# Substitutions in a minibinder against a cyanobacterial ATPase

The target is an ATPase from Cyanobacteriota, possibly a single domain of it.

Target sequence: MESIDDILAQLKSEYQDKDNPEQQKKQSSVKKEKAIEPKLPNLPPPASQKKSFSASNPEDALLSQIKAEFFQKDREEELKKQQQIQEEKIRQEQIKKQQRQALTREAEAWLKKLNPRSAEGLWFEEFAYSYSSKLEAAIDYLQALKET

Starting binder: SRKREARRLQPEILEAFYELMGPDDAEPLFRLFEKLDGDDPSEEEIRFAIAYLRALRIRADRLGEDSDDRDEYERLKELLERFIELLEAYLEDN

Folding the sequences together gives this model.
Amino acid sequence: MESIDDILAQLKSEYQDKDNPEQQKKQSSVKKEKAIEPKLPNLPPPASQKKSFSASNPEDALLSQIKAEFFQKDREEELKKQQQIQEEKIRQEQIKKQQRQALTREAEAWLKKLNPRSAEGLWFEEFAYSYSSKLEAAIDYLQALKET
Amino acid sequence: SRKREARRLQPEILEAFYELMGPDDAEPLFRLFEKLDGDDPSEEEIRFAIAYLRALRIRADRLGEDSDDRDEYERLKELLERFIELLEAYLEDN
């Protein structure tokens, strides 16, 4: 006759094999290679909620329906917030682009006036060395001066 | 002190910039820091250094947009802003 102690020992041996320290699959601590700036647009999927319910009475079915309605409302609210964030990001990017285009004409004129042997000209040459063009460097430099 | 904190920030800024952009792009920044450490820099030299560092921050902000390294660019921007604040405080006291 099996005793309850024998049954528990059998179950524990089965779990013990599964709880062995498994091979370290990928413990590579990925330095956050990046903040994932596009946030994962997905909420955790409600897959566990998609399992069929076995409602035994009308009150349980109603409770499940109420839970589903609240979950859907929360998802809709999060999507609206995400849309507002994206719209604001696009607006700010457009403003930055227009400001940079306006600075481009000013930077062209400034470069023509710059005395390359002056103190400012010498420092600008060092700064511009890492740029693909002096115009791009001048745009950043003029923007920095306006922030002062 | 401000001077000690500025000296501690220089290698952190250089390392962050080096890792993001490489040694050839970091060399001008190293030379800027050498000038700031050498003679007593004049008020004009410090104002050029502030503008230079602000321009680097603007570049880091632009390069960090949509970059896999956005967090690293944000750290570089924060280090630059702190160093600029130390230079601005030095100008106010002298």

All structures and binding effects described here are computational predictions, and only experiments could confirm them.

## Design 1: K35F + E45I + S67W + R70K

Binder K35 and E45 lay against target W123, while S67 and R70 made no lasting contact. The combination underperformed the starting template in silico. F35 still met W123, but I45 did not, and the binder shifted, with its R62 leaving target R100. No single substitution could be blamed.

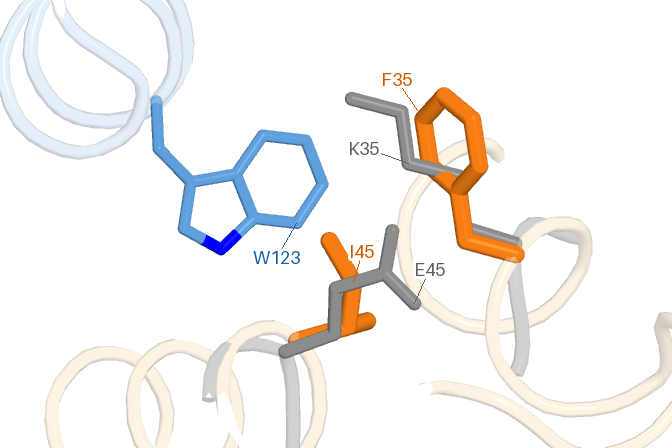
K35F + E45I near target W123, with old side chains gray, new ones orange and target residues blue. Throughout, dashed lines are the polar contacts of just the one model drawn; the text follows the consensus of the predictions, so the two can differ.

## Design 2: P28K + R31H + L32I + A55G

Binder P28 grazed target E126 and Y129, R31 grazed E126, L32 met W123, and A55 rested on F127 and D140. These substitutions were predicted to be damaging. K28 gained a salt bridge to E126 and I32 kept W123, but H31 lost contact and G55 only skimmed the surface. Glycine removes a packing methyl and destabilizes helices, so it may have contributed.

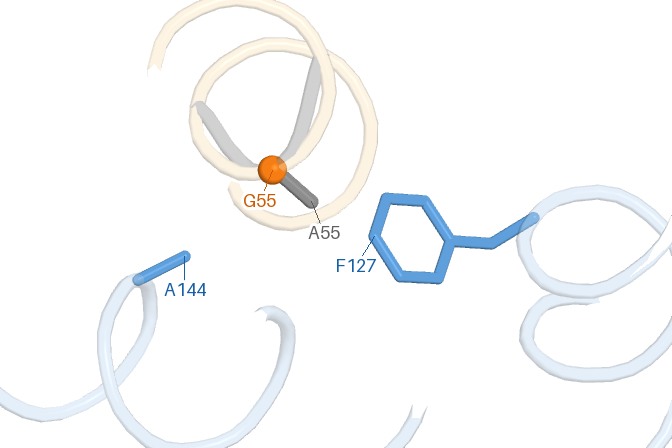
A55G beside target F127 and A144.

## Design 3: A51V

A51, in the binder's third helix, touched target Y141. Valine was predicted to be advantageous, and this design became the template. In an adjusted pose, V51 reached A144 and L145 as well as Y141. Its extra methyl groups probably filled hydrophobic space that alanine had left open.

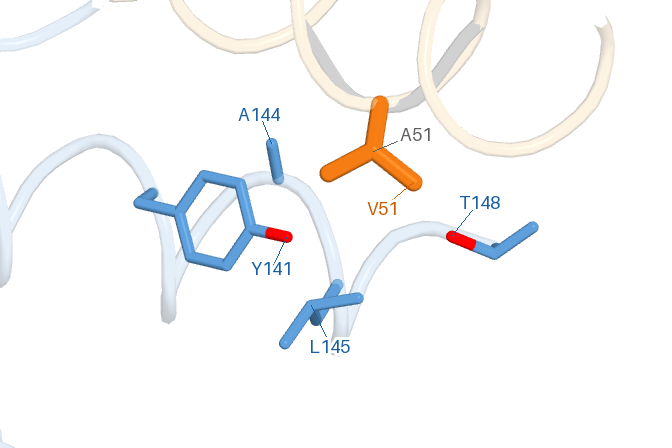
A51V among target Y141, A144, L145 and T148.

## Design 4: R31A + E34I + F48W + R54H

Binder R31 brushed target E126, E34 had no steady partner, and F48 lay on W123. Binder R54 ran along target A144 and E147 and hydrogen-bonded to T148. In silico, the template outperformed this design. W48 stayed on W123, while A31 and I34 made no stable contact. H54 touched A144 and T148 without the hydrogen bond, one possible cost.

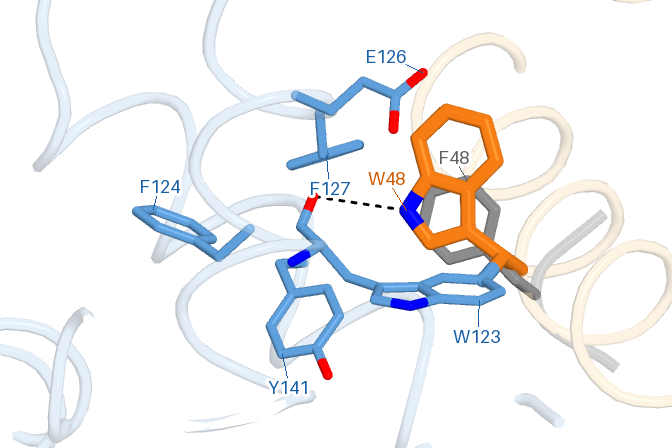
F48W with target W123, F127 and Y141.

## Design 5: R59E

R59, in the binder's third helix, hydrogen-bonded to target S130 and lay against Y131. The predicted damage from this charge reversal was severe. E59 still touched Y131 but lost the bond to S130. Arginine's reach and hydrogen-bond donors likely suited this loop, and a carboxylate may also have been unwelcome near target D140.

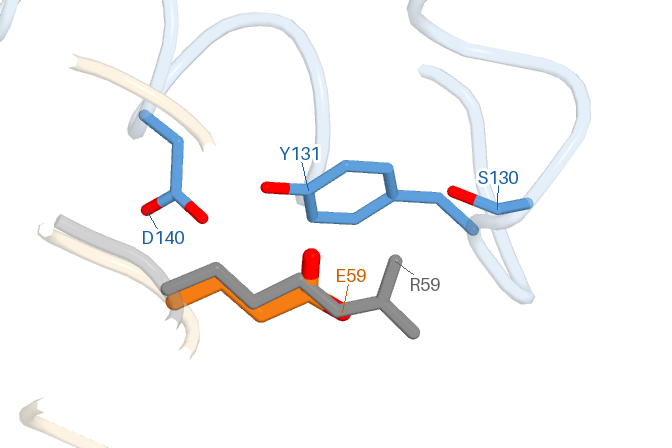
R59E near target S130, Y131 and D140.

## Design 6: R62N

Binder R62 formed a salt bridge with target D140 while pressing against the like-charged R100. Asparagine underperformed in silico. N62 hydrogen-bonded to target K96 instead, and the pose moved, bringing binder Y18 onto target L8 and binder F30 onto I7. The salt bridge was apparently worth more than these gains and the relief from repulsion.

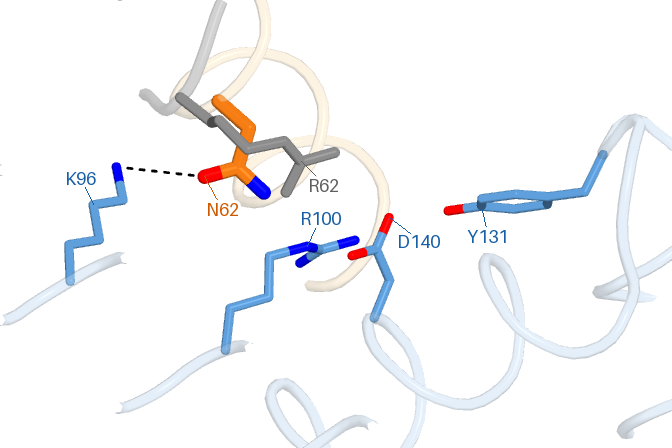
R62N among target K96, R100, Y131 and D140.

## Design 7: Q10N + R57D + R59G + D68N

Binder R57 paired with target E147, and R59 engaged S130 and Y131. Q10 and D68 had no regular partners. This design fell far below the template in silico. D57 lost the salt bridge, and G59 barely reached Y131 and D140. Losing both arginines was the likely cause, and new contacts with target I4 and I7 in the shifted pose did not compensate.

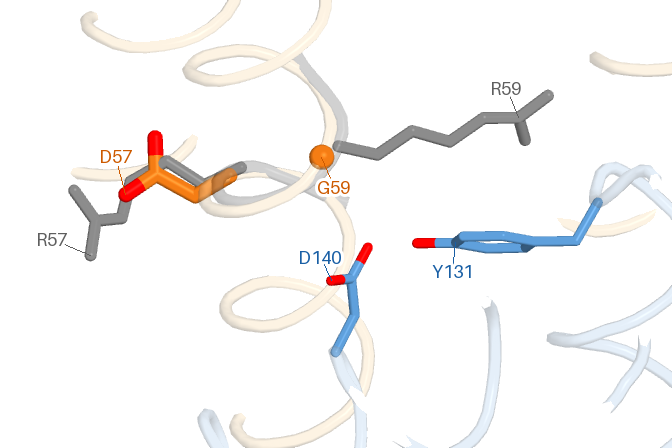
R59G + R57D, with target Y131 and D140.

## Design 8: F48I + I58K

Binder F48 sat on target W123, and I58 on D140, Q143 and A144. The pair was predicted to be highly damaging. No reliable binding pose emerged, so there were no new contacts to interpret. Losing the aromatic ring, placing a charge at a packed position, or both could have been responsible.

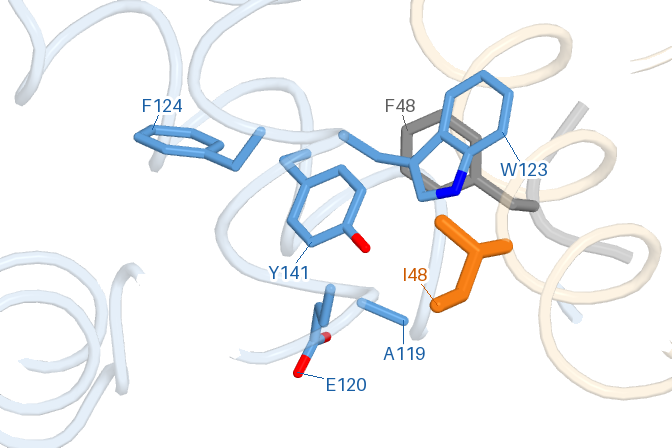
F48I with target A119, E120, W123 and Y141.

## Design 9: P23K + D69S

Neither P23, in the binder's second helix, nor D69, in a loop, held a steady target contact. The substitutions were predicted to be tolerated, performing about like the template, which was retained. K23 only grazed target D5, and S69 stayed free. The pose shifted and the contacts with target L8 and I7 from design 6 reappeared, without evident benefit.

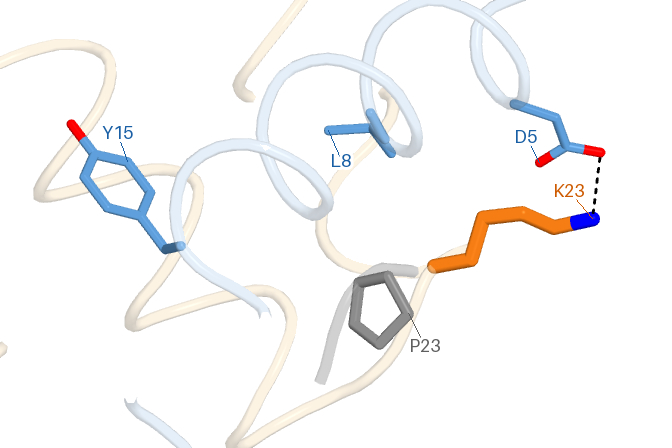
P23K near target D5, L8 and Y15.

## Design 10: Q10N + L14I + R59H + E65K

Binder Q10 had no stable partner, L14 brushed target L11, R59 held S130 and Y131, and E65 formed a salt bridge with K96. The design underperformed badly in silico and gave no dependable pose. Removing R59 was a plausible cause, given design 5, although E65K also reversed a charge that had complemented the target.

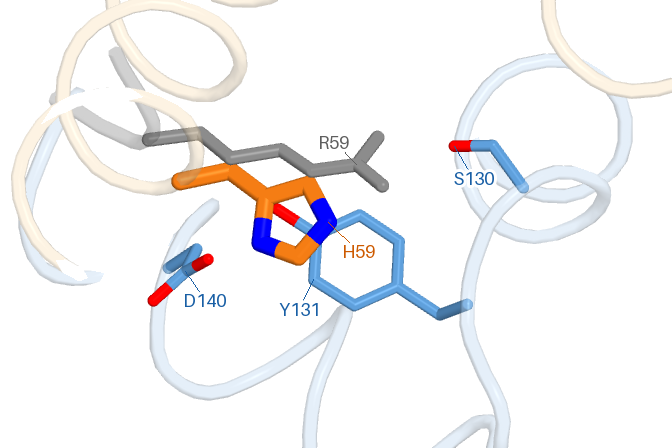
R59H near target S130, Y131 and D140.

## Design 11: D25A + F48Y

Binder D25 rested against target S130, and F48 against W123. This pair outperformed the template in silico and replaced it. Y48 contacted A119 and E120 as well as W123, while A25 barely met S130. As the pose shifted, the binder's first helix gained contacts with target Y15 and K12, and binder K35 lost a salt bridge to E126. Tyrosine may have helped by keeping the ring and adding a polar tip, but its effect was not isolated.

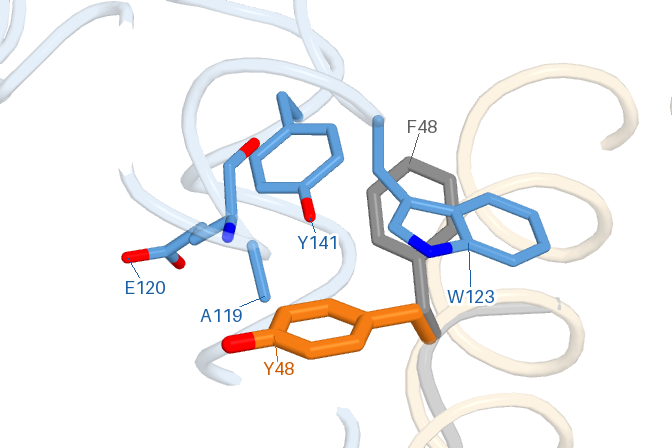
F48Y with target A119, E120, W123 and Y141.

## Design 12: D24R + F30H + E45D + D71R

Binder D24 skimmed target Y129 and S130, F30 lay on I4 and I7, E45 met W123, and D71 had no steady contact. The set was predicted to be advantageous and became the template. R24 lay along Y129 and hydrogen-bonded to its backbone, H30 met I4 and L8, D45 kept W123, and R71 stayed free.

In the altered pose, binder Y52 gained target W123 and binder A55 gained Y141, while the first helix lost some contacts with target I4, D5 and Y15. The new bond from R24 and the extra aromatic contacts were plausible contributors, though the credit could not be divided.

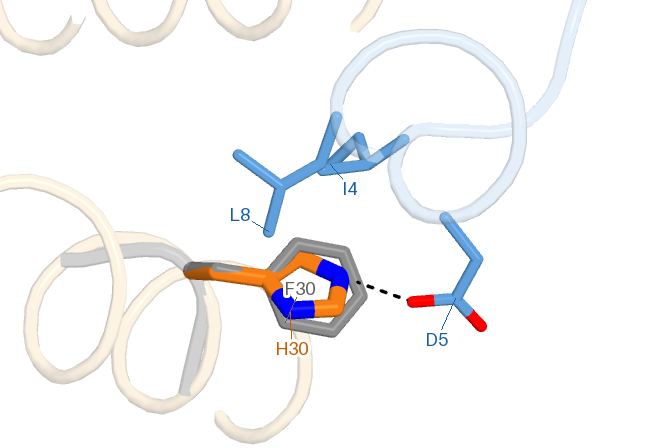
F30H beside target I4, D5 and L8.

## Design 13: R8Q + A26D + R31M + R62Q

Binder R31 now formed a salt bridge with target E126, and R62 formed one with D140, close to R100. R8 and A26 had no lasting partners. Heavy damage was predicted for this combination. M31 only brushed E126, and Q62 hydrogen-bonded to R100 and D140. The pose moved and binder K35 picked up E126. As in design 6, a neutral amide seemed a poor replacement for R62, although the other substitutions may have shared the blame.

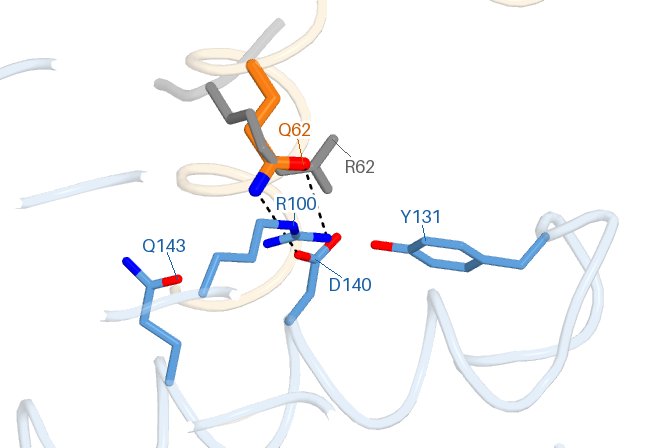
R62Q among target R100, Y131, D140 and Q143.

## Design 14: A49H + I58N

Binder A49 lay against target W123, and I58 against D140, Q143 and A144. In silico, the design underperformed by a wide margin. N58 kept Q143 and hydrogen-bonded to E147, but left D140 and A144. H49 still touched W123, whereas binder L32 and D45 lost it as the pose shifted. Crowding at W123 and weaker nonpolar packing at position 58 were both possible explanations.

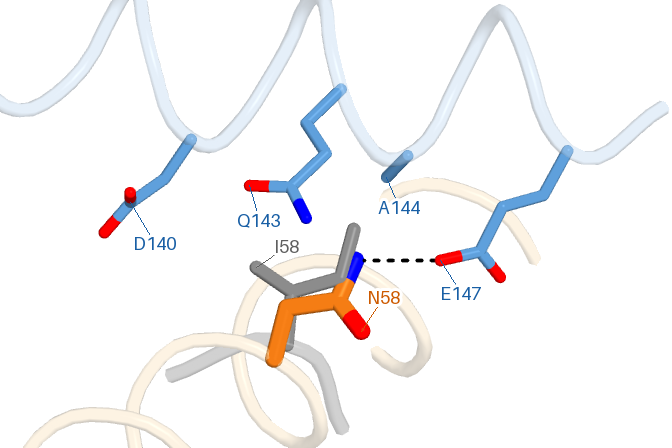
I58N with target D140, Q143, A144 and E147.

## Design 15: Y48I + V51M + R54T + R59E

Binder Y48 covered target A119, E120 and W123, and V51 met Y141 and L145. Binder R54 bonded to target T148, while R59 bonded to S130, including its backbone, and lay on Y131. These substitutions were predicted to be strongly damaging, and no credible pose was found. R59E alone had been very costly in design 5, so little could be inferred about the others.

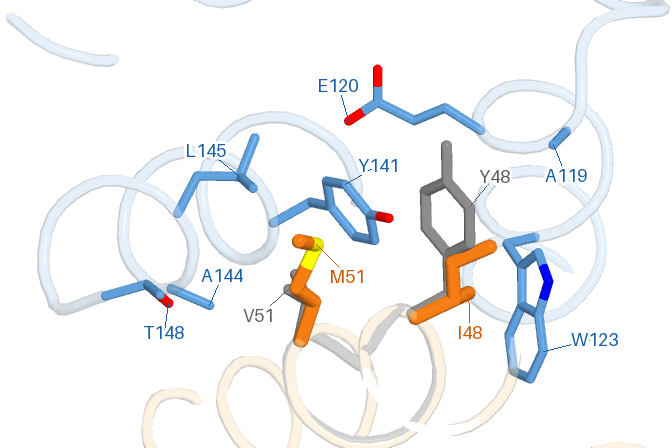
Y48I + V51M laid onto the template's pose, with target W123, Y141, A144 and L145.

## Design 16: R54Q + R59F

Binder R54 hydrogen-bonded to target T148, and R59 bonded to S130 while resting on Y131. The template far outperformed this design in silico. The pose was too uncertain to assign contacts. Phenylalanine cannot supply arginine's side-chain hydrogen bonds, which fitted the other results at position 59, though R54Q may also have mattered.

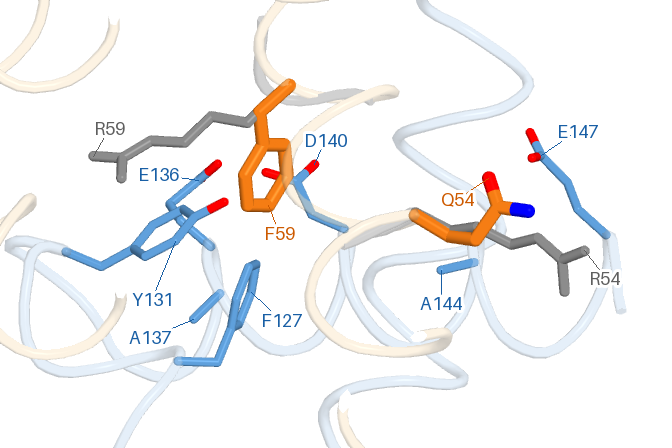
R59F + R54Q laid onto the template's pose, with target F127, Y131, D140 and E147.

## What the predictions favor

Design 12 was the best overall, carrying D24R + D25A + F30H + E45D + F48Y + A51V + D71R. It far outperformed the starting binder in silico, with a confidently modelled interface.

Final binder: SRKREARRLQPEILEAFYELMGPRAAEPLHRLFEKLDGDDPSEEDIRYAIVYLRALRIRADRLGEDSDDRREYERLKELLERFIELLEAYLEDN

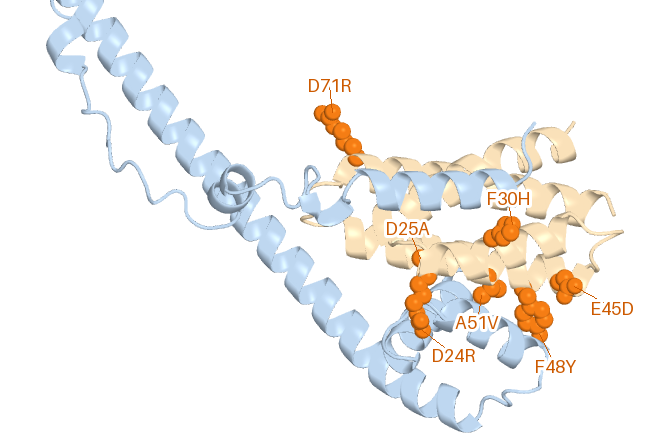
The final complex, with the target pale blue, the binder pale orange and side chains that differ from the start as orange spheres.

The binder's third helix carried most of the modelled interface, against target W123, F127 and the stretch from D140 to T148. The predictions favored valine over alanine at binder position 51, and the best design combined it with Y48, a small A49, Y52, A55 and a nonpolar I58. Its first two helices added contacts with the target's N-terminal helix and, through R24, with Y129.

Around this packing, the predictions favored long, positively charged side chains. The firmest cases were binder R59, at target S130 and Y131, and binder R62, at D140. Support for binder R31, R54 and R57, facing target E126, T148 and E147, came only from combined substitutions.

Above all, the predictions argued against replacing R59, since every design that did so fared far worse. They also disfavored neutral amides at binder position 62 and, less certainly, isoleucine at 48 and polar or charged residues at 58.